Scientist: The target is a DUF2007 domain-containing protein from Planctomycetales, possibly just one domain: MTVDPNNPEVLVRVSTLAEATAIATALSARGVEASTIGSYTAGFLAEAPGTVDVVVRQQDLVRAQGLLQELRDGTE

The starting antibody Fv is: VH: QVQLVQSGAEVKKPGASVKLSCKASGYTFTDYFMNWVRQAPGQGLEWIGRIRPKNGKTSYAQKFQGRATLTADESTSTAYMELSSLRSEDTAVYFCAREETTEFLAYFDYWGQGTLVTVSS VL: DIQMTQSPSSLSASVGDRVTITCRASQSSISLFNWYQQKPGKAPKLLIYAFIFLQSGVPSRFSGSGSGTDFTLTISSLQPEDFATYYCQQHARRIFTFGQGTKVEIK

Folding the sequences together gives this model.
């Protein structure tokens, strides 16, 4: 394996902590370890929108992507 | 000041259809899905389906597919639910509920008062 | 449709008691959970969305939590107005399902 299977990978970026936390909680129920990380830059520019990353292990990324698609509200 | 006001009680014979209304006020009707949920006497909540008023797109619970029809009239801010081929087990209080939706989240934040539909043989 | 279980179906409690209600998710599917309160003759009222987040105007004695496939609603100190039926709701792929309900009664 050329990549560390435990490397953190961004699964999805959402606009609210509630959404990110809900996704991480739902993934955990399916055995996928996930965490939330604010993607807000530390700059004094403060213009960066508040976004939150849902992060999973590299080894789980493909499975997590499939699970995430099951949560989406369809093709709307 | 969001309000969902539902039509009055209905008494129907088996085999008939019923069409219920839910008039929305206090918000932009086309920005939110409208859901329908029923509750038979002494029983739990049962989701029927949802409609996006902006484009008329619907989703239904499997149990109601083919019997329930959801529509919406943007000009009157009114959602409708029609249930056909009524049976005595369709006796229930029928609620409309507004859905707050994001890409992943969905929850019913405002509910109508409910409409009793009685189906008697 | 998605399978889940809500327990207990009813419980008796006194004012001031800590009350816990559980919904268990299916391990074969993924979904998100909300909690509703319903008093007799009234429409349901949203309490908690997205597992843990309190709806505006809901007292802080209500909380949600989740670990593995078990998601809970907790009332830290039961009040007279909290005697009601509580429903969990799950959703995925534009489909919603309510739990069977838990009736909280006066002991």

How does it sit?

Colleague: Mostly against the target's helices. H:F104 lies among V14, I23, L68 and L71, while L:I30 covers A26, L27, L67 and L71. H:E103 forms a salt bridge with R72, and H:R50 with D73. H: and L: mark the heavy and light chains, each numbered sequentially; unprefixed residues are the target's. All structures and binding effects here are computed, not measured.

Scientist: Is binding impaired by H:R50P/L:S31R/L:A92L?

Colleague: Yes, it's predicted to be. Proline in CDR-H2 gives up the D73 salt bridge, a plausible cost, while the light-chain replacements only graze the target, as their predecessors do. The starting design remains the parent sequence.

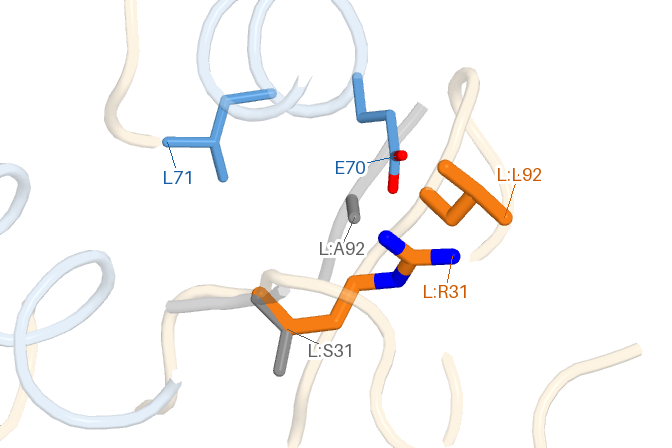
L:S31R and L:A92L near E70 and L71, with old side chains gray, new ones orange and target residues blue. Here and below, any dashes link polar atoms that lie close in one sampled model; the discussion ignores those that don't recur across predictions.

Scientist: Can I order H:F33W/L:S31M without worrying about losing binding?

Colleague: Yes, predicted binding improves. Tryptophan in CDR-H1 brushes T75 and E76, where phenylalanine has no steady contact, and H:E103 gains a backbone hydrogen bond to T75. Methionine stays peripheral. Either could be responsible, and both enter the parent sequence.

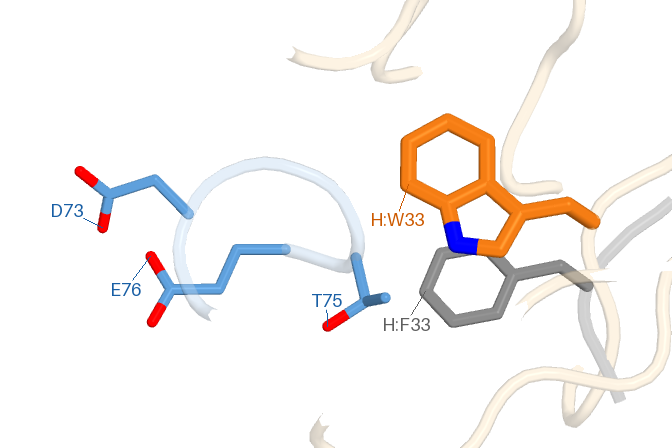
H:F33W with target D73, T75 and E76.

Scientist: Suppose someone swapped in H:W33F/L:M31A/L:R94K. An upgrade?

Colleague: Yes, a predicted upgrade. The restored phenylalanine still brushes T75 and E76, and alanine still grazes A26. Lysine in CDR-L3 stays against G74 but loses arginine's hydrogen bonds to the D73 and E76 backbone. H:R52 gains one to T75's backbone, which may compensate. All three carry forward.

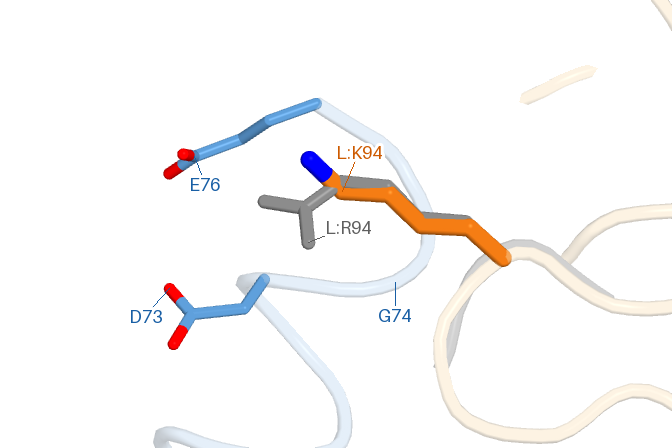
L:R94K with target D73, G74 and E76.

Scientist: True or false: L:I30L/L:A31Q/L:F53M binds less tightly than the parent sequence.

Colleague: True, far less in the prediction, with no reliable pose. In the parent, L:I30 in CDR-L1 fits between two helices and L:F53 rests on A18 and T21. The replacements remain hydrophobic there, so shape may matter.

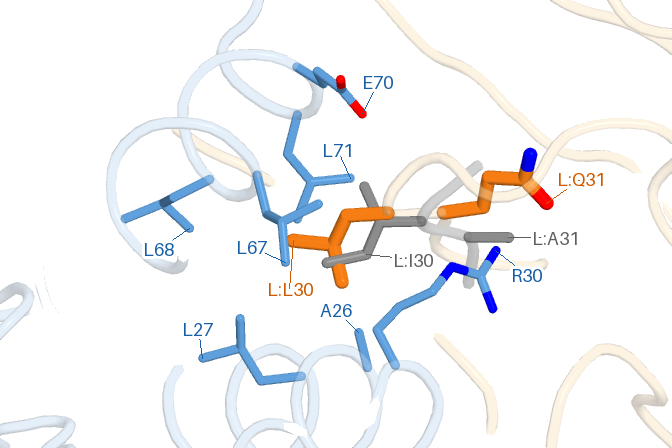
L:I30L and L:A31Q near A26, L27, R30, L67, L68, E70 and L71.

Scientist: Assuming H:F104L/L:I30V/L:F51L were built, would it beat the parent sequence?

Colleague: Probably not; it's predicted to fall far short, with its placement uncertain. Three hydrophobic contacts shrink at once, including L:F51 on A22, T25 and A26, perhaps leaving too little packing.

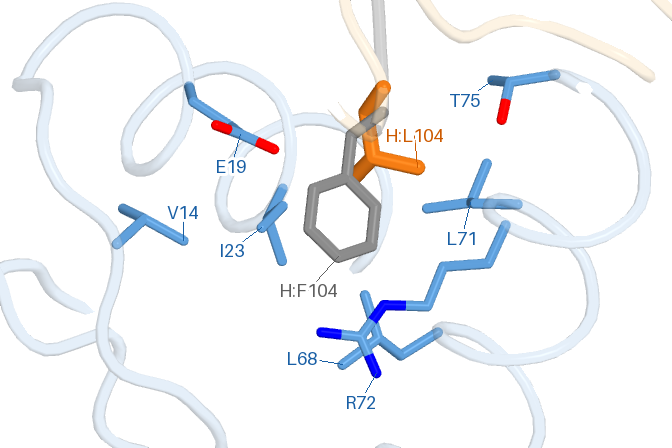
H:F104L with target V14, E19, I23, L68, L71, R72 and T75.

Scientist: For my report, what is the expected effect of H:E103H?

Colleague: It's expected to diminish binding. Glutamate in CDR-H3 pairs with R72 and makes backbone hydrogen bonds to E19 and T75; histidine merely grazes E19. This lone replacement suggests the acid helps hold the loop in place.

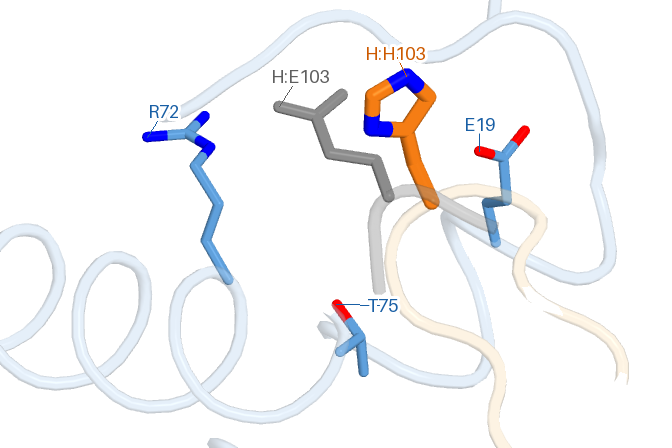
H:E103H with target E19, R72 and T75.

Scientist: Is binding impaired by H:T102L/L:R93D?

Colleague: Yes, severely, according to the prediction. Leucine lacks the hydroxyl for threonine's hydrogen bond to E19, and the backbone bond to T75 goes too. Aspartate puts negative charge beside E70, where arginine packs in the parent. Both could hurt.

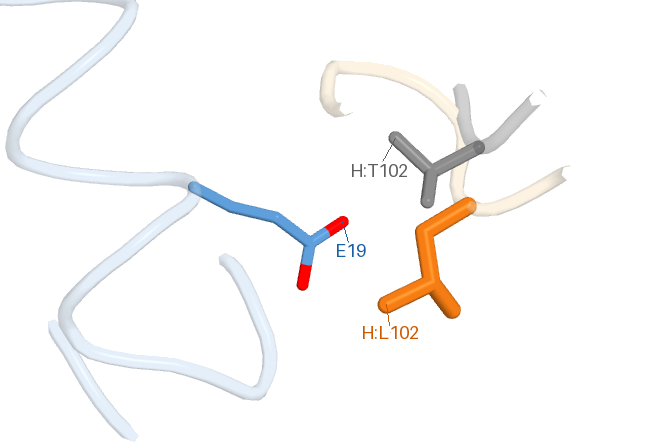
H:T102L with target E19.

Scientist: Can I safely order H:N55K/H:E103D/L:R93A?

Colleague: No, predicted binding drops. Aspartate keeps the charge but loses the R72 salt bridge and sits near acidic E19, suggesting length matters too. Alanine gives up the packing on E70, and neither residue at H:55 makes steady contact.

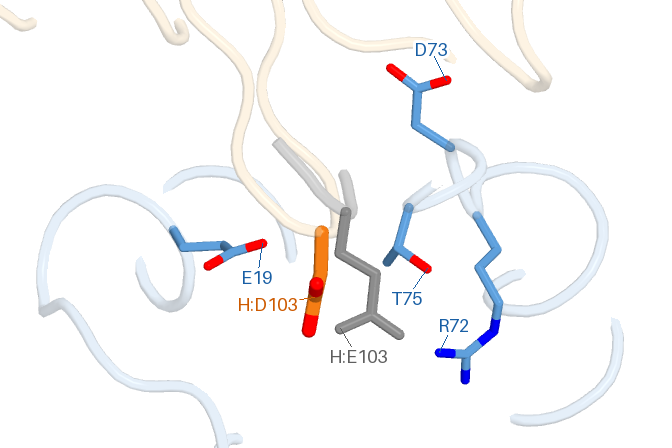
H:E103D with target E19, R72, D73 and T75.

Scientist: Would swapping in H:F104L/L:A31S/L:I52N be an upgrade?

Colleague: No, a large predicted downgrade. Leucine keeps I23, L71 and R72 but loses V14 and L68, so the ring may be needed to fill that hydrophobic patch. The light-chain positions stay marginal, though their share isn't separable.

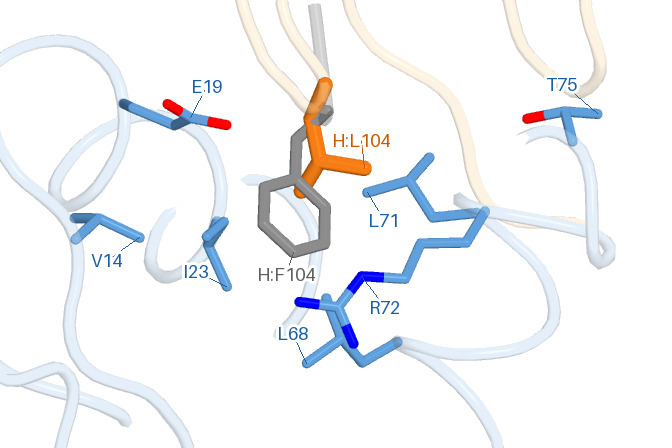
H:F104L among target V14, E19, I23, L68, L71, R72 and T75.

Scientist: True or false: H:F104K/L:I30Y binds less tightly than the parent sequence.

Colleague: True; predicted binding is far weaker, and no dependable pose emerges. Lysine would bring charge into the hydrophobic patch, and tyrosine may be too bulky for isoleucine's place.

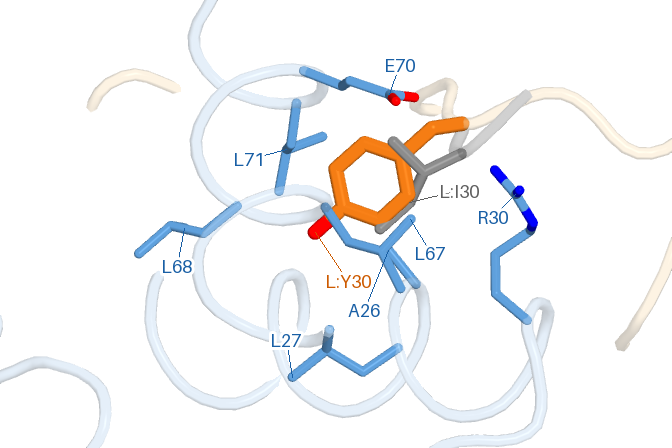
L:I30Y with target A26, L27, R30, L67, L68, E70 and L71.

Scientist: If built, would H:L105N/L:S28A beat the parent sequence?

Colleague: Probably not; it's modelled as far weaker. Polar asparagine loses leucine's packing on A18 and E19, while H:T102 loses its E19 bond and H:F104 leaves V14. The leucine may brace CDR-H3. L:28 grazes R30 either way.

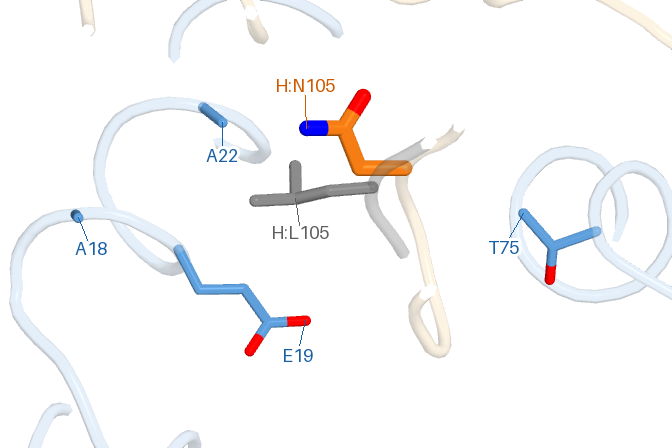
H:L105N with target A18, E19, A22 and T75.

Scientist: Briefly, what should I expect from H:R50K/H:T102N/L:S29R?

Colleague: It's expected to diminish binding greatly. Lysine loses arginine's hydrogen bond to the G74 backbone. Asparagine still bonds to E19 but loses T75, as do H:R52 and H:T101, while L:29 stays peripheral. The heavy chain's grip on the target's tail seems to loosen.

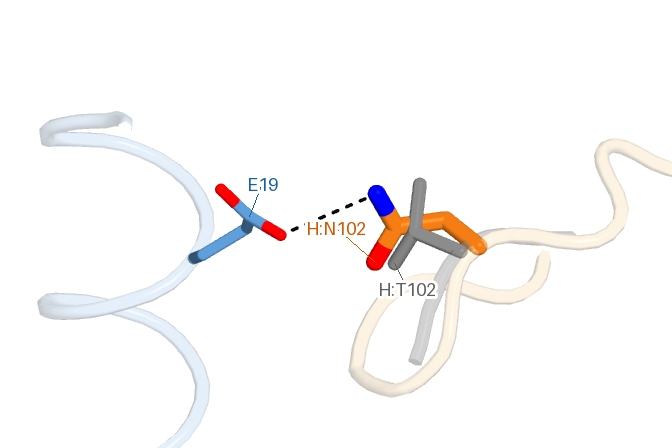
H:T102N with target E19.

Scientist: Is binding impaired by H:R52I/L:I30F/L:Y49R?

Colleague: Yes, heavily in the prediction, and the pose is unresolved. Isoleucine cannot make H:R52's side-chain bond to T75, phenylalanine may crowd the helices, and arginine adds charge at a framework position that only skims A18.

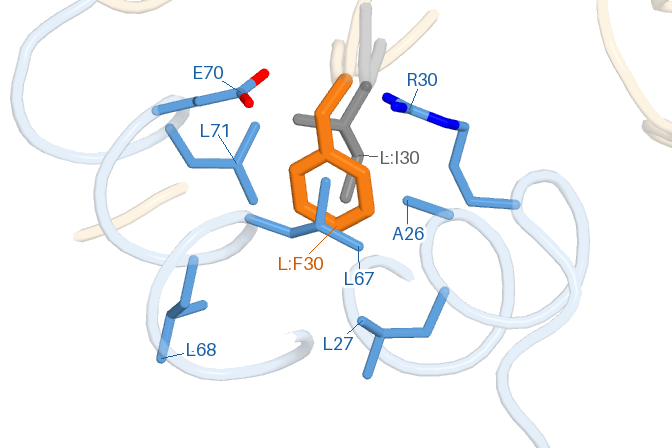
L:I30F with target A26, L27, R30, L67, L68, E70 and L71.

Scientist: Can I order H:F108L/L:K94R without losing binding?

Colleague: No, it's predicted to drop. Arginine adds a hydrogen bond to G74's backbone, but H:R52 and H:T102 lose theirs to T75. H:108 has no steady contact either way, so any effect there is probably indirect.

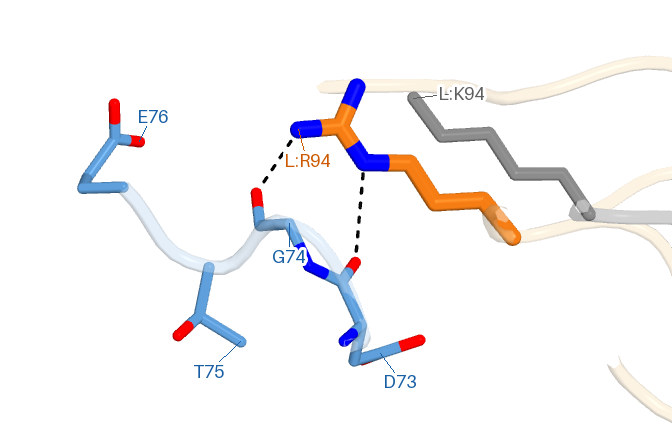
L:K94R with target D73, G74, T75 and E76.

Scientist: Suppose someone swapped in L:I52E. An upgrade?

Colleague: Yes, a predicted upgrade, and it joins the parent sequence. Isoleucine in CDR-L2 grazes T21, glutamate grazes T21 and T25, and H:L105 loses its A18 packing. A polar side chain may suit this edge, but the contacts don't explain the gain.

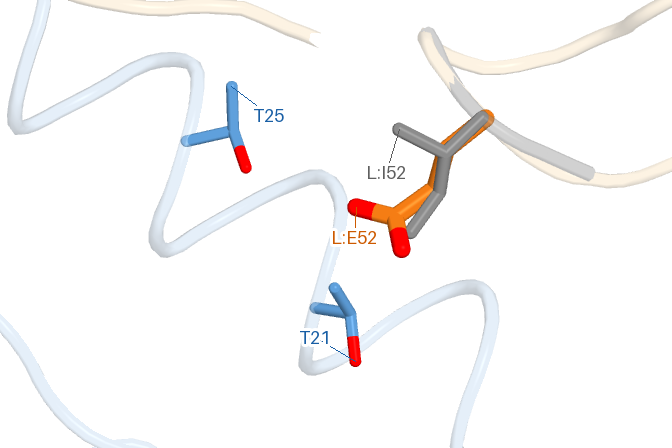
L:I52E with target T21 and T25.

Scientist: True or false: H:E103S/L:L32W binds less tightly than the parent sequence.

Colleague: True, much less, as modelled. Tryptophan adds I23 and A26 to leucine's contacts with A22 and L71, but serine loses the R72 salt bridge, and H:T101 and H:T102 lose their hold on T75. The extra packing either fails to compensate or disturbs the fit.

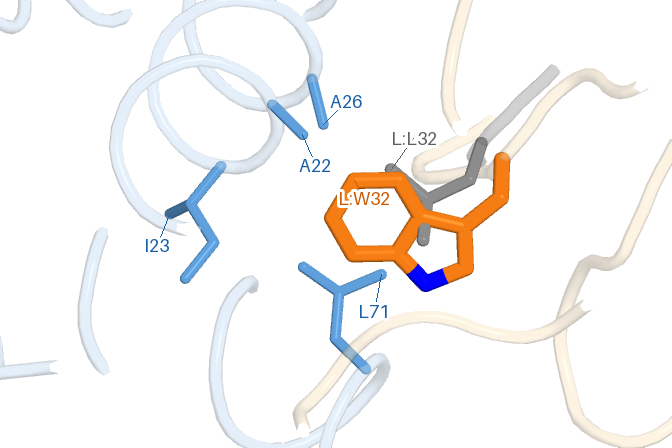
L:L32W with target A22, I23, A26 and L71.

Scientist: Which design comes out best?

Colleague: The one carrying L:S31A/L:I52E/L:R94K, predicted to bind far better than the start, with a confidently modelled interface: VH: QVQLVQSGAEVKKPGASVKLSCKASGYTFTDYFMNWVRQAPGQGLEWIGRIRPKNGKTSYAQKFQGRATLTADESTSTAYMELSSLRSEDTAVYFCAREETTEFLAYFDYWGQGTLVTVSS VL: DIQMTQSPSSLSASVGDRVTITCRASQSSIALFNWYQQKPGKAPKLLIYAFEFLQSGVPSRFSGSGSGTDFTLTISSLQPEDFATYYCQQHARKIFTFGQGTKVEIK

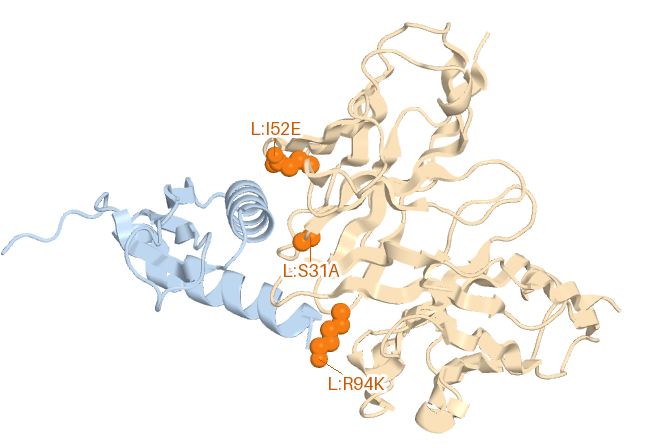
The final complex, target pale blue and binder pale orange, with side chains that differ from the start as orange spheres.

Scientist: What does this target want from a binder?

Colleague: The predictions favor closely fitted hydrophobic side chains on its helices: phenylalanine at H:104 and isoleucine at L:30, supported by H:L105, L:L32, L:F51 and L:F53. Around them, they favor glutamate at H:103 for R72, threonine at H:102 for E19 and T75, and arginines at H:50 and H:52 for the G74 and T75 backbone and at L:93 for E70. The gains come with replacements at the margins, including glutamate at L:52.

They argue against resizing the central hydrophobic residues, putting charge among them, placing an acid beside E70 or loosening the hold on T75. Only H:E103H and L:I52E appear in rounds of their own, so the other preferences are inferred from combinations.